The target is an Orf172 DNA-binding domain-containing protein from Alphaproteobacteria, named for bacteriophage T5. The sequence may cover just one domain of it.

Target sequence: MPKIFFTYVWGPPGDPCWPLTFGSKAARTQAKKALSEGDYVFTVGTKGEPTTAAYRGRVLGLYQVSSLEVNTVDYINQIETSGITERAASEFPYALHPISVWEITSADNVFSRLVGPLTGAHHLRAQSTVVELDPGASAPLLALERRPVTLAEPKTLLGRGLVAQKNSKLAPKHEGEFRGRFGDHAVWFVYALALKDQRGRDLAFKIGYANDPAIRLAAYQAPMAAEVTGLTWDLALKQPTGSEDEARRIEQALLAHFAKHRLASNGEIIKGPSQSDIMSTMAVILRKN

Starting 63-residue minibinder: MISKKDLLEVYVDIDGIILQSIFRKDEEGLKKLREFVKKFIDDADYIYAIDYKGNIKFLKKKD

Here is the predicted structure of the unmutated complex.
Amino acid sequence: MPKIFFTYVWGPPGDPCWPLTFGSKAARTQAKKALSEGDYVFTVGTKGEPTTAAYRGRVLGLYQVSSLEVNTVDYINQIETSGITERAASEFPYALHPISVWEITSADNVFSRLVGPLTGAHHLRAQSTVVELDPGASAPLLALERRPVTLAEPKTLLGRGLVAQKNSKLAPKHEGEFRGRFGDHAVWFVYALALKDQRGRDLAFKIGYANDPAIRLAAYQAPMAAEVTGLTWDLALKQPTGSEDEARRIEQALLAHFAKHRLASNGEIIKGPSQSDIMSTMAVILRKN
Amino acid sequence: MISKKDLLEVYVDIDGIILQSIFRKDEEGLKKLREFVKKFIDDADYIYAIDYKGNIKFLKKKD
């Protein structure tokens, strides 16, 4: 039987929704120890600033949680409708990925009226982590009307990879169920292909940008005749960007940085720099924004 | 073209900026991975590898 918990938050989950957030790694670790996969957490607006007056003391959301640790900042650029600011992400940087999330739609949602009195220790603990409710205390909460909300996709490859791995353990029950893909369409990448000899040593790198670097890799590899030449192209770097224009600008910045290493026969190929050198330059370019 | 099962996708997270690199699992590839990790370990919040099945191994955790 799933357990029922509550915690305090600054606002509703939004649509697309926030993950379940915590102010410290220790608080998240404590929550993970208390929660089992698929347990439920009701979110309740705190009674003071910065919580909007309309949310204070009210049941705002219901999370069905997983043990998957994620970073709040991975979700922030995809939650414009929630009204939650970057301040919330900076103050609650640690999170758990939800399985399902609902926004509470019942107008009669005042937490203290539904649950009755709790101890000061329960309220204080719920400010930082999750607090389990007895079945009697949770029954009125389970009767609240609610609508499902869309889970925000993590913006980073780390977040997408972790969620995809988690989702692959939840096998689809029928045709059309989720298969672990997030926001791949219209994503533009800066990529590097490594030309490798028979020992796997890097001879050169081709810098490019594309919607699908794997197609570009295949196009470079097909004429290589690797069985004869002993040479292969590998995809060595694959960096998502916000647009085709951004991907092109980053590619151009990389090629400009390595200008002295560009081949006369093909200015998109560089020789001499290592994979790590390319990645270090990429890090500098991306941090300049 | 090398098979996906012989590759590791390796990610470096620096303040939410995620860098992705890909290495072969062979001796030369793992040598390059070790050199790569050394270069970023002081600046990165996380370094992790994902294999072709989606299994994640953390090479550094900020913890």

The site centres on a target strand running from D234 to P240 and a helix running from Q275 to R287, with K196 and the G200 to D202 loop alongside. Below, residues numbered up to 63 are the binder's and higher numbers are the target's. All structures and effects on binding are computed, not measured. Each round edits the best design so far, the incumbent, and is judged against it.

## Round 1

Problem: What follows from I to Y at position 2 and R to Q at position 24?

Solution: The pair is expected to reduce affinity, and no reliable pose emerges. I2, in a loop, only grazes the target. R24, on the second strand, forms a salt bridge with D234 and a hydrogen bond with T232. Neutral glutamine cannot form that bridge, a plausible cause.

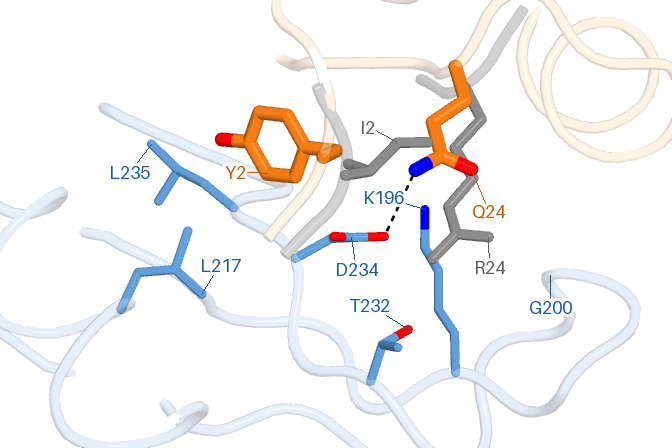
R to Q at position 24 and I to Y at position 2 near T232 and D234, with old side chains gray, new ones orange and target residues blue. Here and below, any dashes link polar atoms that lie close in one sampled model; the text goes by what most predictions agree on, which may be fewer bonds.

## Round 2

Problem: How does S to H at position 21, on the second strand, fare?

Solution: It brings a large predicted loss. S21 lies against M279 and hydrogen-bonds to Q275 and the A236 backbone. The variant cannot be placed with confidence, perhaps because a ring is too bulky here.

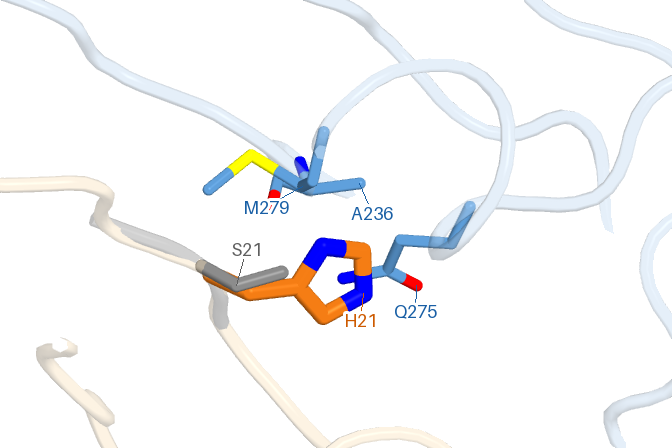
S to H at position 21, overlaid on the earlier pose, with A236, Q275 and M279.

## Round 3

Problem: What about R to K at position 24 with I to V at position 50?

Solution: These edits are expected to hurt badly, leaving the pose uncertain. I50, on the third strand, has no lasting target contact. Lysine keeps the charge at 24, but may not span D234 and T232 as arginine's broad tip does.

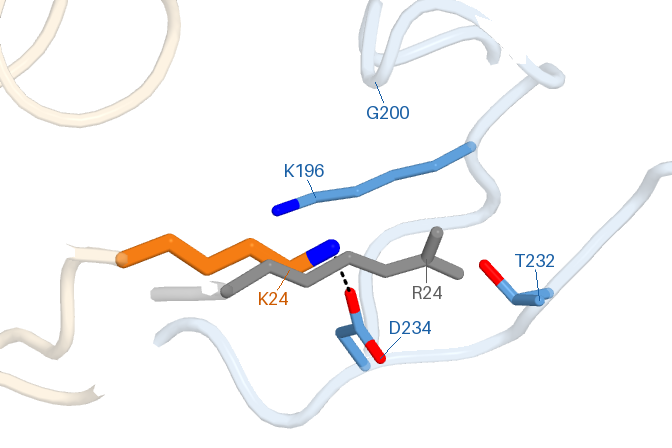
R to K at position 24, with K196, T232 and D234.

## Round 4

Problem: What comes of I to V at position 18 and F to L at position 36?

Solution: Affinity is expected to rise, and this becomes the incumbent. V18 keeps the backbone hydrogen bond to Q239, while L36, on the helix, touches S276 as well as M279. The pose shifts, bringing Q20 against P240 and costing S21 its hydrogen bonds. Neither edit can be credited alone.

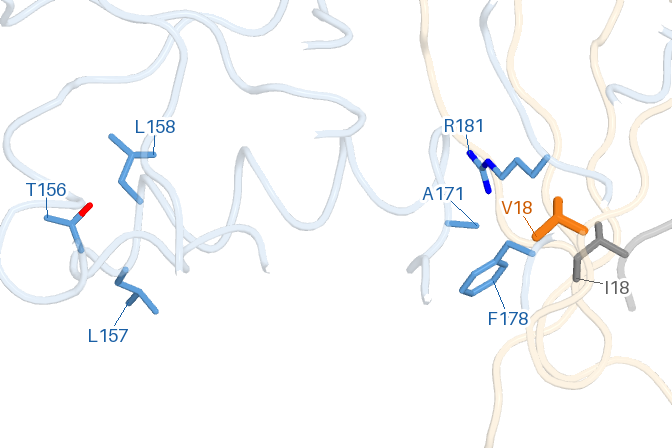
I to V at position 18, with T156, L157 and L158.

## Round 5

Problem: How do Q to E at position 20 and F to Y at position 23 affect binding?

Solution: They give a predicted gain and are carried forward. Both strand residues keep their partners: Q239 and P240 for E20, Q275 for Y23. L36 slips off S276 as the pose moves. The contacts do not explain the gain.

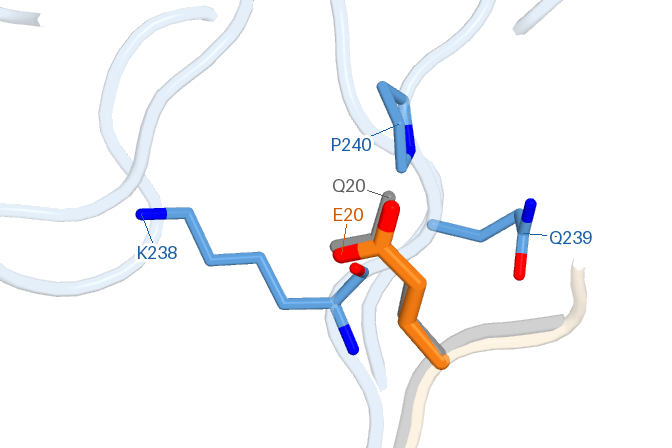
Q to E at position 20, with K238, Q239 and P240 and the old binder overlaid on the new pose.

## Round 6

Problem: What happens with I to K at position 2 and L to Y at position 19?

Solution: Affinity is expected to fall sharply. Position 2 contributes little contact either way. L19 nestles against M282, A283 and L286, whereas Y19 trades M282 for M279. Neighbouring E20 loses its Q239 and P240 contacts and pairs with the K238 backbone, suggesting that the larger ring displaces the strand.

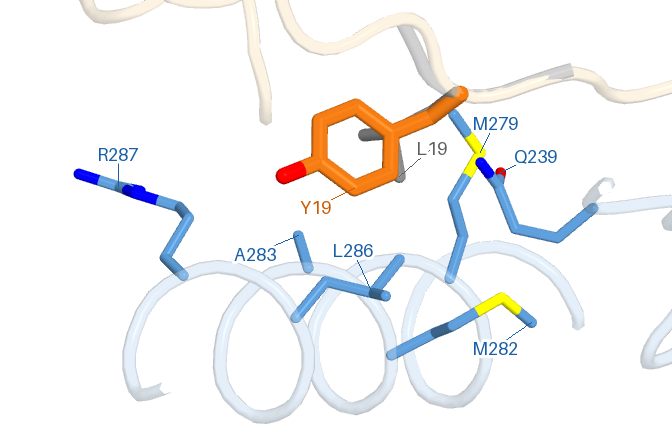
L to Y at position 19, with M279, M282, A283 and L286 and the old binder overlaid on the new pose.

## Round 7

Problem: How do K to N at position 4 and R to P at position 24 fare?

Solution: The predicted loss is large, with no dependable pose. K4, in a loop, merely brushes E175 and G176. Proline removes the salt bridge to D234 and suits strands poorly, making it the likelier cause.

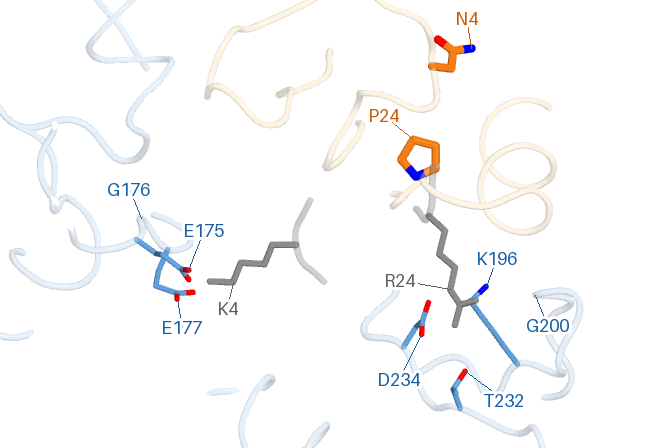
R to P at position 24 and K to N at position 4, overlaid on the earlier pose, with E175, G176, T232 and D234.

## Round 8

Problem: What follows from I to R at position 22 and K to I at position 39?

Solution: Together they are expected to hurt. R22 keeps isoleucine's backbone bonds and its packing on L235 and A236, but puts positive charge near K238. On the helix, I39 gives up lysine's salt bridge with D277 and hydrogen bond to S276. Either could matter.

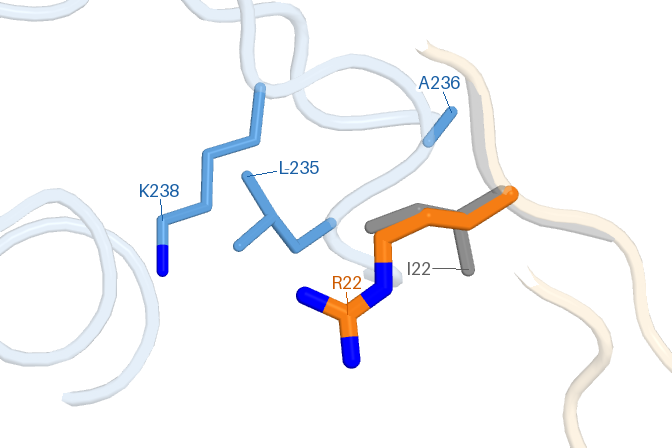
I to R at position 22, with L235, A236 and K238 and the old binder overlaid on the new pose.

## Round 9

Problem: What about Y to L at position 11 with K to A at position 32?

Solution: The result is a predicted loss. Position 11, on the first strand, has no persistent contact before or after. K32, on the helix, touches D202 and hydrogen-bonds to the G200 backbone, though it sits near the like-charged K196. Alanine reaches none of them, so losing hold of this loop may contribute.

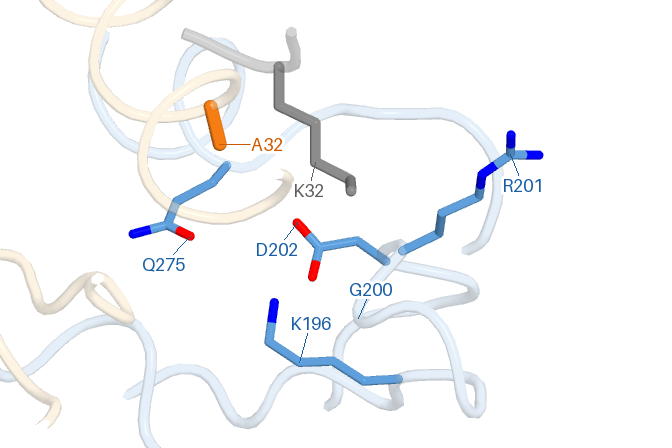
K to A at position 32, with K196, G200 and D202.

## Round 10

Problem: What do E to T at position 35 and K to R at position 39 do?

Solution: Predicted affinity is about unchanged, so the incumbent stays. Helix position 35 only skims S276 in both forms. R39 keeps the D277 salt bridge and adds a hydrogen bond to S280, suggesting that either positive residue serves.

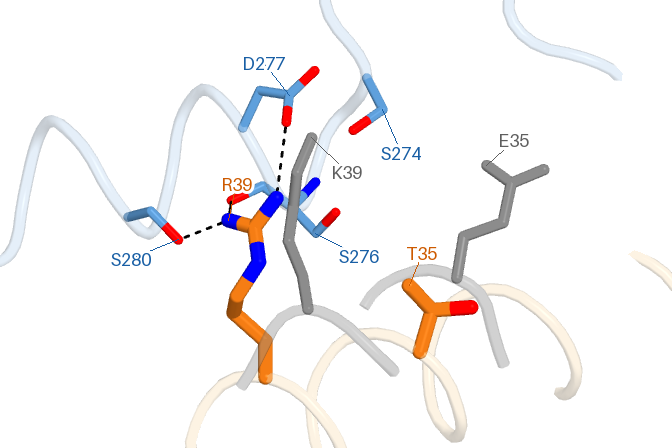
K to R at position 39 and E to T at position 35, with S276, D277 and S280.

## Round 11

Problem: How does E to Q at position 28, on the helix, fare?

Solution: It is expected to make little difference and is not kept. E28 rests against G200 and R201, and Q28 against G200 alone. The negative charge appears dispensable.

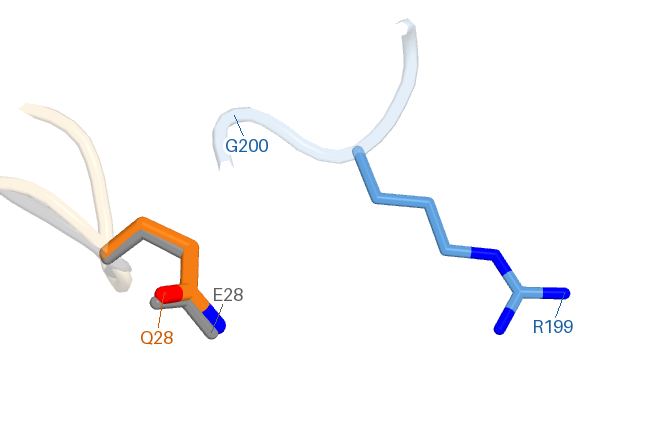
E to Q at position 28, with R199 and G200 and the old binder overlaid on the new pose.

## Round 12

Problem: What comes of L to S at position 19 and Y to M at position 48?

Solution: A steep predicted loss follows, and the pose becomes uncertain. Y48, on the third strand, has no stable target contact in the incumbent. Small, polar serine probably cannot cover the nonpolar patch of M282, A283 and L286 as leucine does.

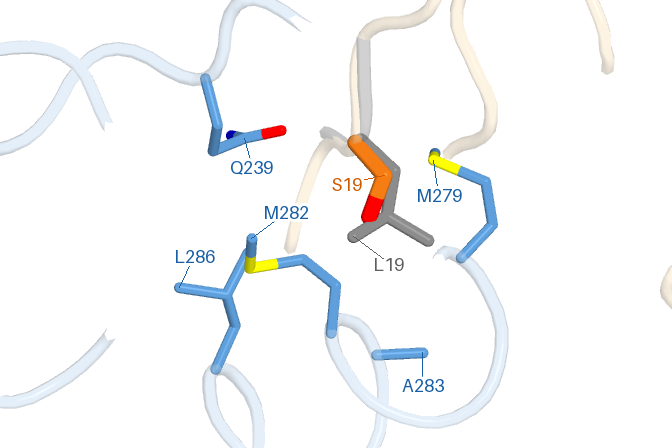
L to S at position 19, overlaid on the earlier pose, with M282, A283 and L286.

## Round 13

Problem: What happens with V to F at position 18 and S to T at position 21?

Solution: They are expected to reduce affinity. F18 keeps the Q239 backbone bond and reaches P135, while T21 restores the hydrogen bonds to A236 and Q275. The pose shifts and E28 leaves R201. The contacts, mostly gains, offer no clear reason for the loss.

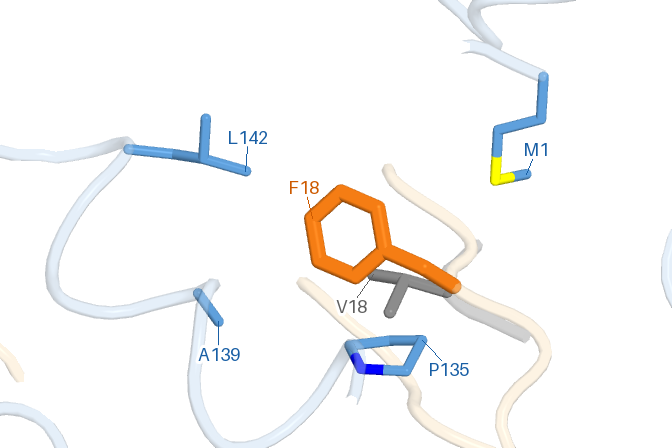
V to F at position 18, with P135, A139 and L142 and the old binder overlaid on the new pose.

## Round 14

Problem: How does I to V at both positions 50 and 56 affect binding?

Solution: The pair is expected to enhance affinity and joins the incumbent. Neither isoleucine holds a steady contact, nor does V50, but V56 on the fourth strand meets V73 in a shifted pose. Smaller side chains may let the binder settle differently. Tolerance of V50 here also points to the lysine as the trouble in round 3.

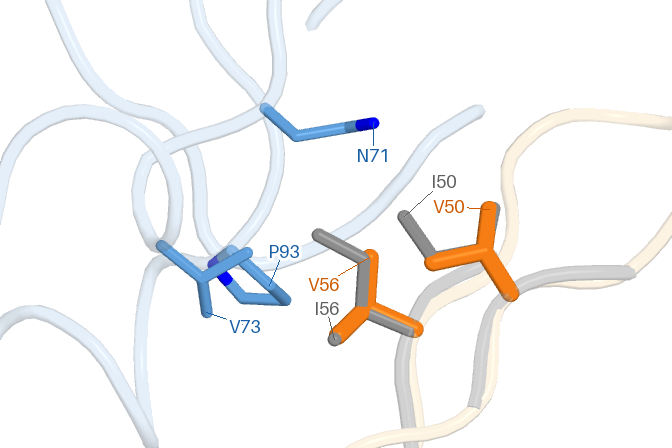
I to V at positions 56 and 50, with N71, V73 and P93 and the old binder overlaid on the new pose.

## Round 15

Problem: What follows from K to N at position 32?

Solution: This edit is expected to help and is kept. Lysine's salt bridge with D202 and hydrogen bond to G200 give way to a hydrogen bond from N32 to D202. Asparagine plausibly relieves repulsion from K196 while still holding the loop, which alanine does not.

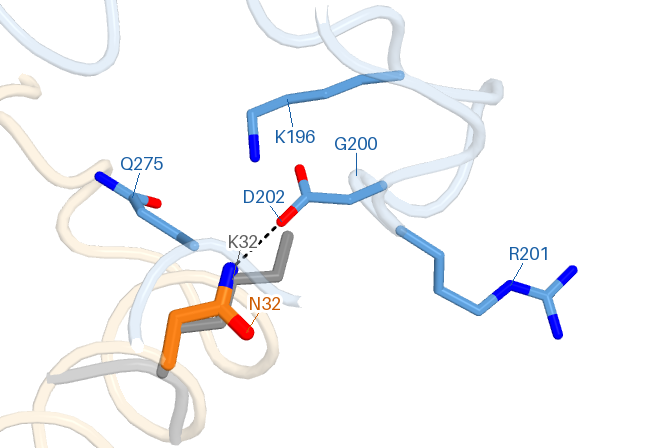
K to N at position 32, with K196, G200 and D202.

## What this target wants

The round 15 design is the overall best, with a confidently modelled interface and a large predicted gain over the start. It carries V18, E20, Y23, N32, L36, V50 and V56.

Final sequence: MISKKDLLEVYVDIDGIVLESIYRKDEEGLKNLRELVKKFIDDADYIYAVDYKGNVKFLKKKD

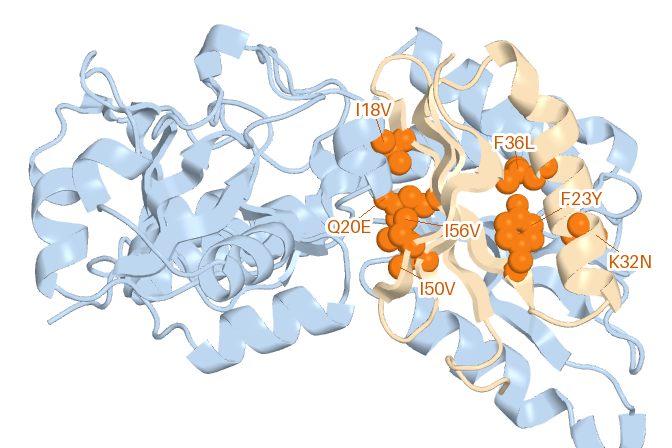
The whole final complex, with the target pale blue, the binder pale orange and side chains that differ from the start as orange spheres.

The predictions favor a binder strand whose backbone bonds to A236 and Q239, with arginine at 24 for D234 and T232, leucine at 19 for the nonpolar patch, small serine at 21 and nonpolar isoleucine at 22. On the helix, they favor neutral, polar asparagine at 32, nonpolar L36 and F40 against M279, and a positive charge at 39 for D277. Y46, Y48, V56 and F58 extend the final interface over the surface around V73 and I76.

The changes to avoid are a ring at 21 and, less certainly because they come paired with other edits, any replacement of R24, a bulky or small polar residue at 19, and positive charge at 22 beside K238.